Mutations in a helical minibinder against a DUF7448 domain-containing protein

Target sequence: MTRTIELPDYYEPDWENGRYGSLEELKELLLHKRITEWDKDHLLLEDGTKVAIKMSESDCCAHAGGEFKNVQLDAVITDVKFGEPNKFDNGDGTTCQNTVTIYHNQNPIALAECEANDGNGGYYYSVASLVIGEIHFPVAEA

Starting binder sequence: SILELIEEYKEEIQELPYLIEELKASSNPDYELIAIYAEEVAETREKQKEAKAILSELKREGAQ

Modelled complex:
């Protein structure tokens, strides 16, 4: 049963129906379009494309996620760039943080801040991604 | 099939962490065995990542 106007609080990947995509593919889906609506969990583009942040992979107690910030509507997207992963250890595992920045020319017009951890003892794994339809674009993983 | 391999790797990756947690919770943890299982998880995860990349490429090429 699908509910088109209500999003669940969580989303597990369905790898039988989904796949990972490339940066080039992400750019093809986003470039030359405008963001018309947003909240911390998604962007909506003028052509109906929805970009969500989801946890693509999770083992046990490892968790991943993120949120959109600083979104400017109605500016044309001209570039998309991934940041540099920032990993840190708190004695029991690793957390990775990374970002994706959407640009209008040289101006950032949307930021996705994502993080992922490798669970208790660092033996596990998680992935936070931008998701468009069935295509996942990993941002942070640990 | 590649999808079957991904699923088999997923089952192994899901099983091994339970074994690791069991060993860690024992009154006398066998840290050498924990390290062996952790290495097996990492190796299997790399194989699964490669399979997912191949599957992703095949699906992308099929859409062209």
């Amino acid at each position: 049963m699908t509910r088109t106007i209500e999003l669940p609080d969580y989303y597990e990947p369905d790898w039988e129906n989904g796949r990972y995509g490339s940066l080039e593919e992400l750019k093809e889906l986003l470039l030359h379009k405008r963001i018309t609506e947003w909240d911390k969990d998604h962007l909506l583009l003028e052509d109906g494309t929805k970009v969500a942040i989801k946890m693509s992979e999770s083992d046990c107690c490892a968790h991943a996620g993120g949120e959109f910030k600083n979104v400017q509507l109605d500016a044309v997207i001209t570039d998309v760039k991934f940041g540099e992963p920032n990993k840190f250890d708190n004695g029991d595992g690793t957390t990775c943080q990374n970002t994706v920045t959407i640009y209008h020319n040289q101006n950032p017009i949307a930021l996705a801040e994502c993080e992922a951890n490798d669970g208790n003892g660092g033996y596990y794994y998680s992935v936070a991604s931008l998701v468009i339809g069935e295509i996942h674009f990993p941002v942070a993983e640990a | 099939s590649i999808l079957e391999l991904i699923e088999e790797y997923k089952e192994e990756i899901q099983e091994l962490p339970y074994l690791i947690e069991e060993l860690k919770a024992s009154s006398n943890p066998d840290y050498e065995l924990i390290a062996i299982y952790a290495e097996e998880v990492a190796e299997t995860r790399e194989k699964q990542k490669e399979a997912k990349a191949i599957l992703s490429e095949l699906k992308r090429e099929g859409a062209q």

The target is a DUF7448 domain-containing protein, or one domain of it, and the binder has 64 residues in two helices. At the start, binder P17, I20, E21, K24, I34 and A38 gather around target loop residues Y123 and Y124. Further along helix 2, binder R45, K49 and K52 meet target D59, Y125, E57 and W15, and the helix ends beside target G18, R19 and Y20.

All structures and outcomes here are computed, with no assay behind any verdict. Each trial mutates the template, meaning the best design so far, and mutations always refer to the binder.

Trial 1, Q48N, leaves predicted binding about the same. Neither amide makes a lasting target contact from this helix 2 position. Elsewhere, binder E21 loses its hydrogen bond to target Y124 and binder I34 leaves target Y123, at no evident cost. The template is unchanged.

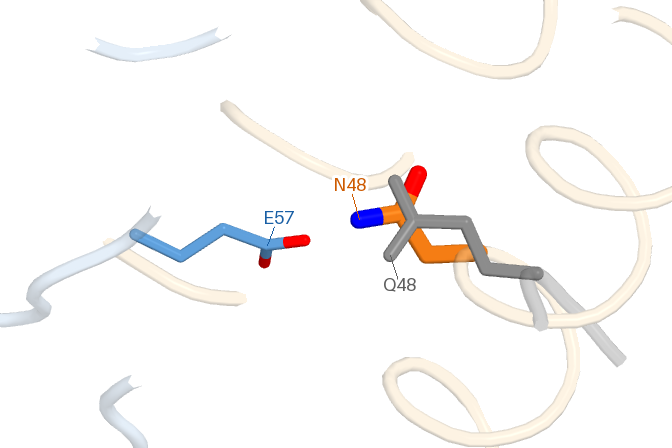
Q48N near target E57, with the old side chain gray, the new one orange and the target blue. These views use one predicted model apiece and draw its polar contacts as dashes; the discussion ignores those that don't recur across predictions.

Trial 2 pairs E21R with R45T and gives a large predicted loss. In the template, binder E21 hydrogen-bonds to target Y124, while binder R45 forms a salt bridge with target D59 and lies against target Y125. The variant cannot be placed reliably on the target, and either mutation could be responsible.

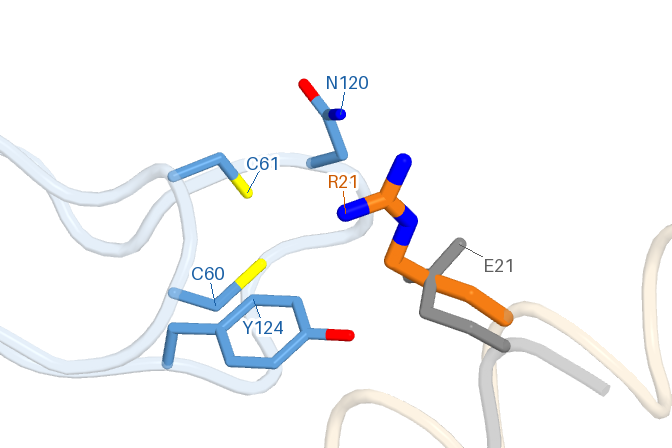
E21R overlaid on the template's pose, with target C60, C61, N120 and Y124.

In trial 3, S56G is predicted to impair binding. The serine, late in helix 2, rests against target R19 and hydrogen-bonds to the backbone of target Y20. The variant's pose is uncertain, but glycine lacks the hydroxyl and tends to loosen helices, and either could matter.

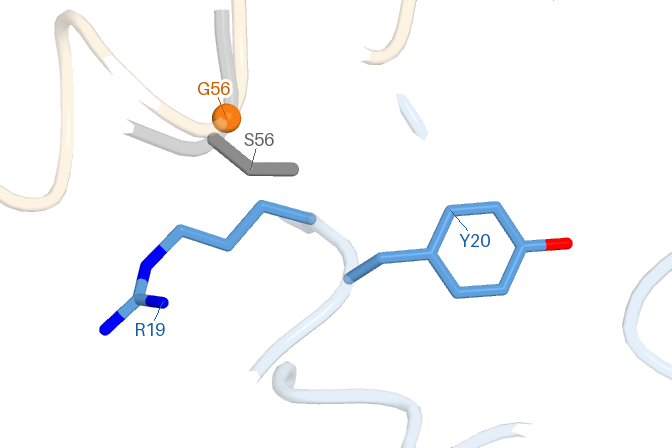
S56G beside target R19 and Y20.

With I13W and R60L in trial 4, the modelled interface deteriorates sharply. Binder I13 only grazes target D59 in the template, and binder R60 lies against target R19. No dependable pose emerges. Tryptophan may crowd the area around target D59, or leucine may suit its polar surroundings poorly, but the trial cannot separate the two.

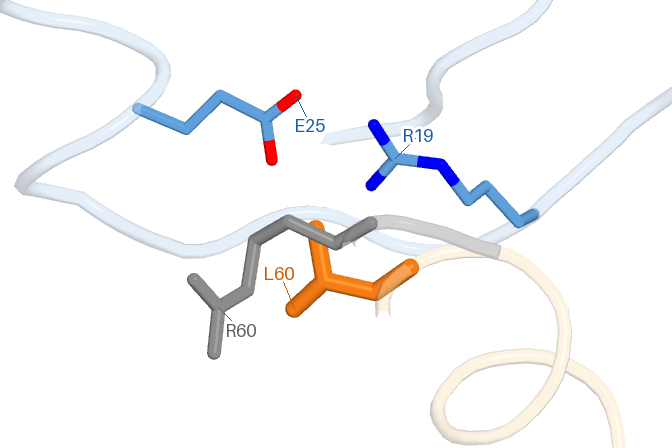
R60L with target R19 and E25.

Trial 5, R45L alone, yields a far poorer predicted binder. Leucine is short and uncharged, so it cannot replace the arginine's salt bridge to target D59. Although the new contacts are uncertain, the result suggests that a hydrophobic group near target Y125 is not enough.

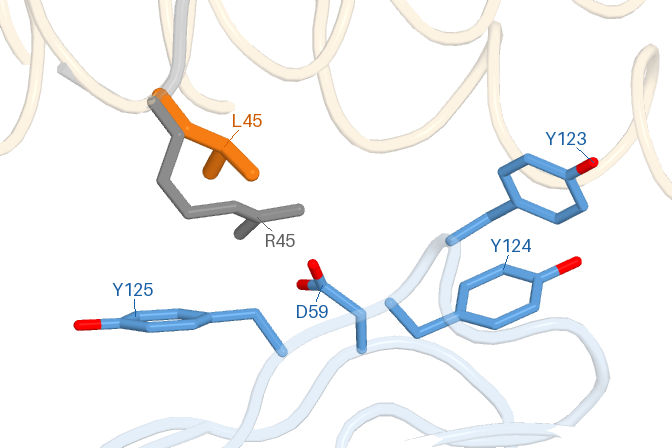
R45L overlaid on the template's pose, with target D59, Y123, Y124 and Y125.

Trial 6, A38I, makes little predicted difference and is not kept. The alanine on helix 2 sits against target Y123, whereas the larger isoleucine only brushes it. Binder P17 and E21 gain contacts with target Y123 and lose hydrogen bonds to target Y124, perhaps an even exchange.

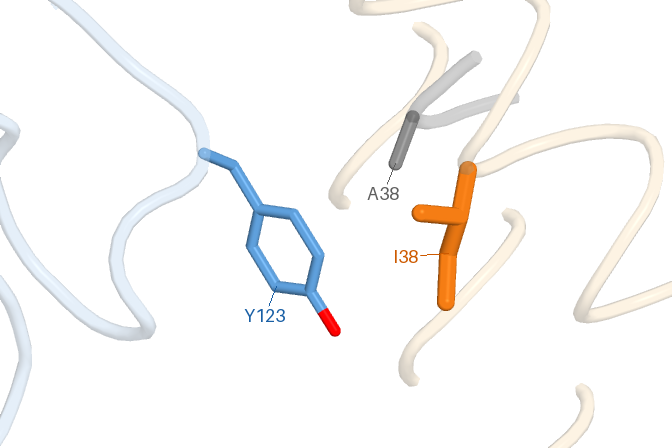
A38I beside target Y123.

Trial 7 combines K52M and S56M, for a predicted loss. Binder K52 normally lies against target W15 and forms a salt bridge with target E57. Methionines supply neither that charge nor the hydroxyl of binder S56. Either absence could explain the result, and the variant has no trustworthy pose.

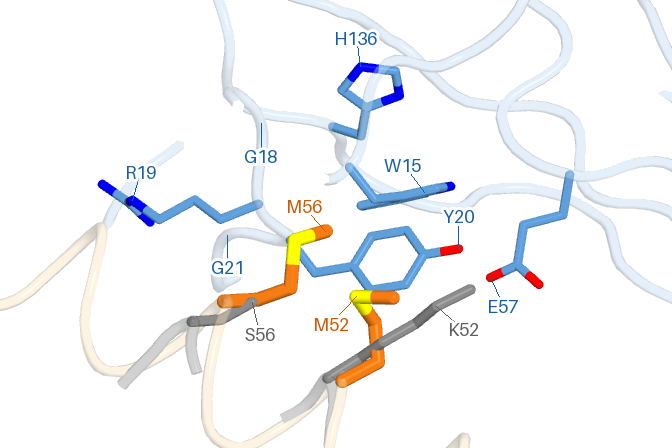
K52M and S56M overlaid on the template's pose, with target W15, R19, Y20 and E57.

Predicted binding holds level with I13A in trial 8, and the template stays. The faint contact from this helix 1 position to target D59 disappears, as do hydrogen bonds to target Y124, while binder P17 gains contact with target Y123. The isoleucine's bulk appears dispensable.

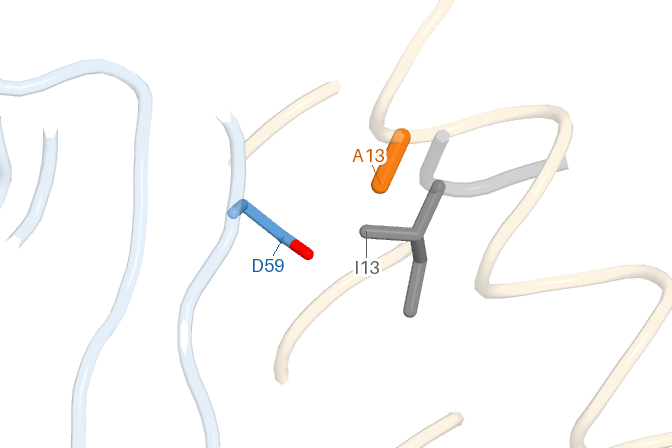
I13A near target D59.

Trial 9, R45H, is predicted to impair binding. The pose is again unreliable, though the loss is smaller than with leucine. Histidine is polar but shorter than arginine and mostly neutral, so both results fit a need for reach and positive charge opposite target D59.

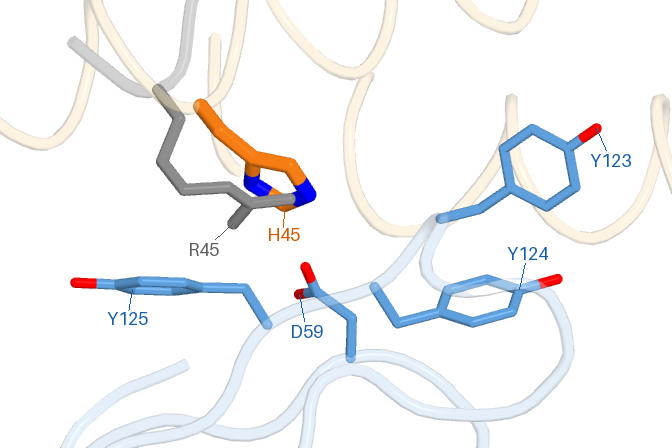
R45H with target D59, Y123, Y124 and Y125.

In trial 10, A38K has a roughly neutral predicted effect and is set aside. Lysine lies against target Y123 as alanine does, and binder P17 and E21 trade contacts as in trial 6. Position 38 seems to tolerate quite different side chains.

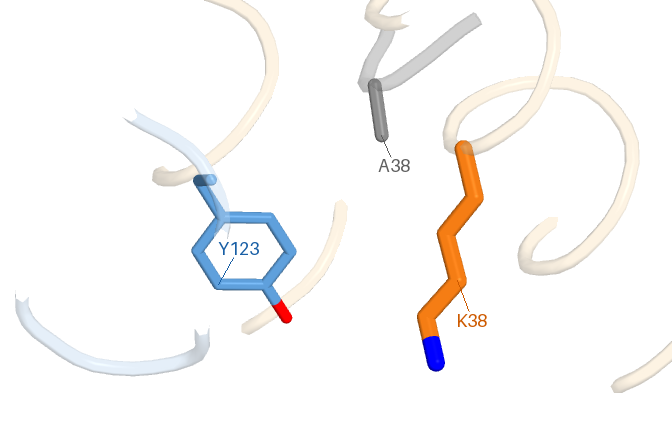
A38K beside target Y123.

Trial 11, P17I, is predicted to improve binding and becomes the template. Isoleucine keeps the proline's contact with target Y124 but not its backbone hydrogen bond, and binder E21 no longer rests on that ring. These contacts do not explain the gain. Removing a proline from within helix 1 may steady it, and a branched hydrophobic side chain plausibly suits the tyrosine.

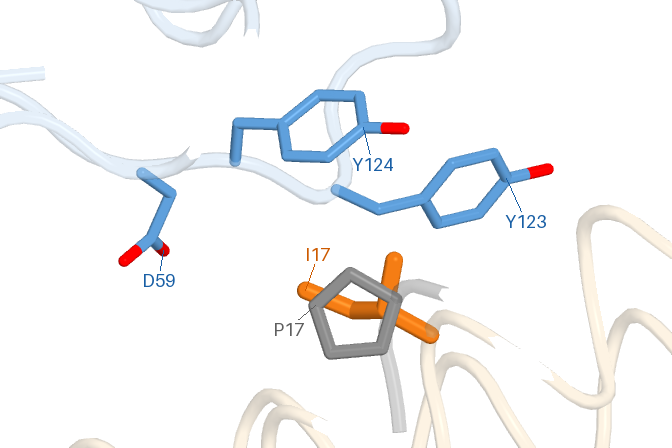
P17I with target D59, Y123 and Y124.

Trial 12 adds E15Y and A38I, and the modelled interface improves, so both enter the template. Binder position 15 has no persistent target contact before or after, while isoleucine takes over alanine's contact with target Y123. A38I was neutral alone, but on a template that still had P17, so the gain could come from either mutation or their combination.

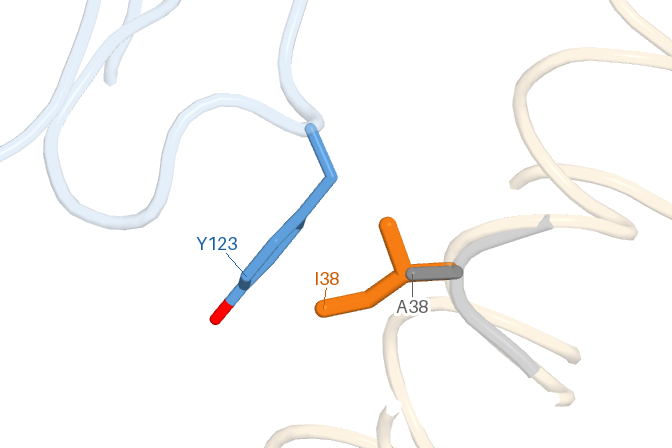
A38I and target Y123.

Trial 13, Q14M, brings no clear predicted change and is not carried forward. Neither side chain holds a target contact from this helix 1 position. Far away, binder R60 gains a salt bridge with target E25 and a hydrogen bond to the backbone of target Y20, but also nears the positive charge of target R19.

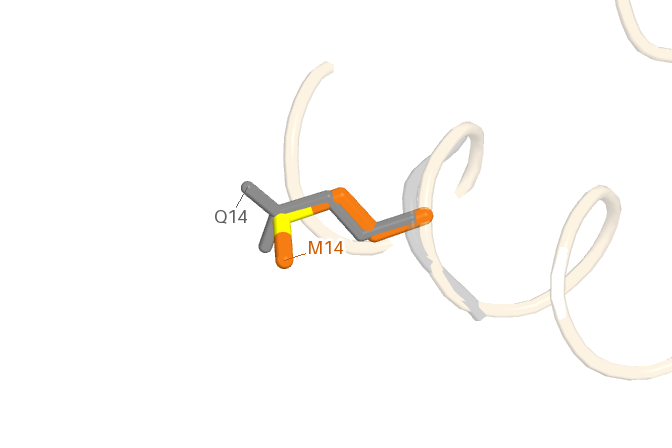
Q14M, with no target residue close enough to draw.

Together, K52E and R60K in trial 14 produce a large predicted loss. R60K preserves the charge beside target R19, whereas K52E puts an acid where lysine paired with target E57. Repulsion there is a reasonable suspect, but the mutation is not isolated and the variant's placement is uncertain.

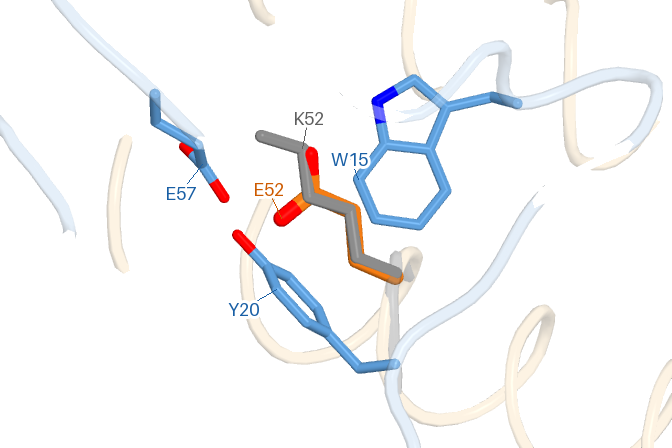
K52E overlaid on the template's pose, with target W15, Y20 and E57.

Trial 15, K49R with R60K, gives a poorer predicted binder. In the current template, binder K49 lies against target Y125 and forms a salt bridge with target E141, and arginine only skims both. Binder K60 keeps the contact with target R19 and adds target E25. Both mutations conserve charge, so side-chain shape may matter at one or both positions.

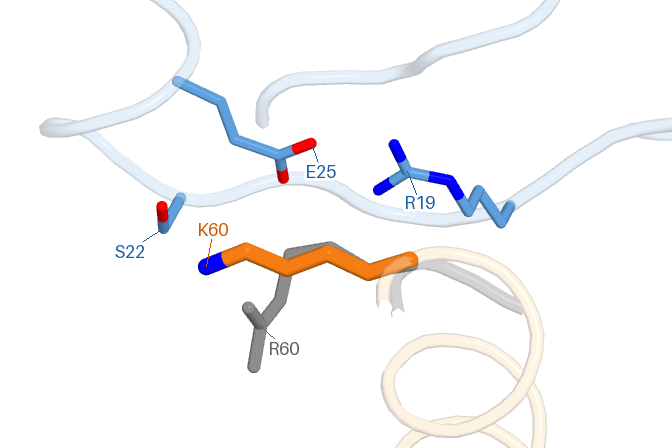
R60K with target R19, S22 and E25.

Trial 16 couples K49R with R60D and is predicted to impair binding severely. Here binder R49 hydrogen-bonds to target Y125 and retains the bridge to target E141. Binder D60 pairs with target R19 but sits near the negative target E25, and binder S56 stops resting against target Y20. Only position 60 differs from trial 15, so aspartate appears less suitable than lysine despite its salt bridge, possibly through repulsion from target E25.

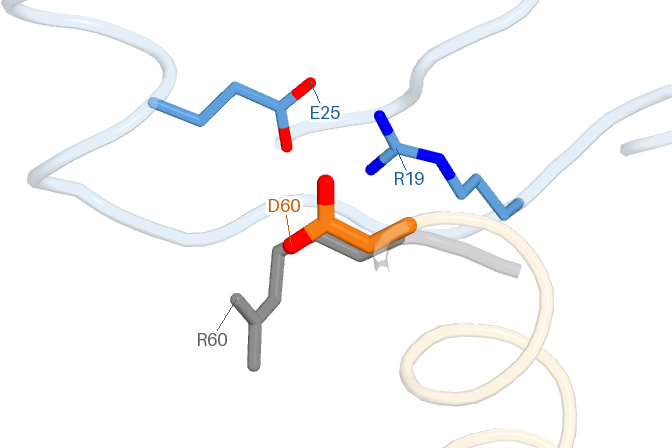
R60D with target R19 and E25.

In trial 17, K10R gives a predicted gain and joins the template. The lysine on helix 1 hardly reaches target E12. Arginine forms salt bridges with target E12 and D59 and lies against target Y10, probably because its broad, flat guanidinium group can serve several partners. Binder Q14 also gains contacts with target P8 and Y10, although binder E21 leaves target Y123 and binder E7 approaches the like charge of target E12.

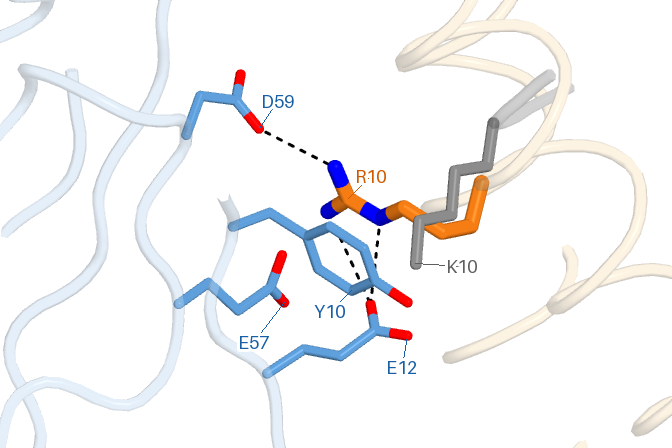
K10R with target Y10, E12, E57 and D59.

Trial 18 introduces K52H and S56Y, and the modelled interface deteriorates greatly. Histidine touches target W15 and Y20 but loses the salt bridge to target E57. Tyrosine lies against target R19 and G21, without the serine's hydrogen bond to the target Y20 backbone. The binder shifts, and its I6 and R10 lose contact with target W15 and Y10 respectively. Lost charge, added bulk or both may be the cause.

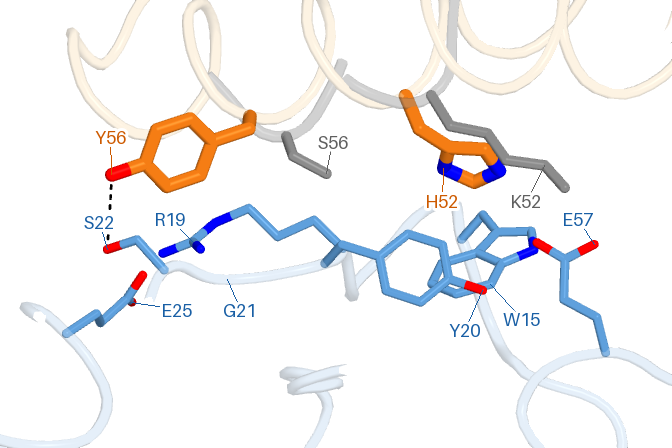
K52H and S56Y with target W15, R19, Y20, G21 and E57.

The best design overall comes from trial 17. It carries K10R, E15Y, P17I and A38I, has a confidently modelled interface, and is a far better predicted binder than the start.

Final binder sequence: SILELIEEYREEIQYLIYLIEELKASSNPDYELIAIYIEEVAETREKQKEAKAILSELKREGAQ

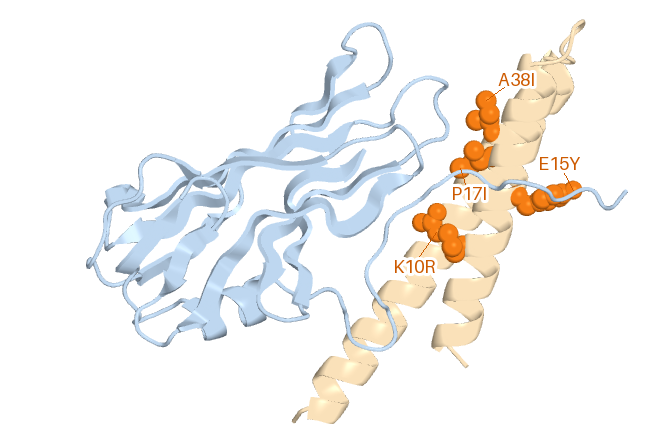
The final complex, with the target pale blue, the binder pale orange and the mutated side chains as orange spheres.

Against this target, the predictions favor long, positive side chains that reach an acid while lying against an aromatic ring. Binder R10 does this with target E12, D59 and Y10, binder R45 with target D59 and Y125, binder K49 with target E141 and Y125, and binder K52 with target E57 and W15. Single mutations support the two arginines, while the lysines were changed only in paired mutations.

The predictions also favor isoleucine over proline at binder position 17, against target Y123 and Y124, and a small hydrogen-bonding serine at 56, beside target Y20. Binder Y15 and I38 help as a pair, and binder positions 13, 14, 38 and 48 tolerate the single substitutions tried. The changes to avoid are replacing binder R45 or putting glycine at 56 and, on the less direct evidence of paired mutations, removing the positive charge at 52, adding bulk at 56, or replacing binder K49 or R60, especially with an acid at 60.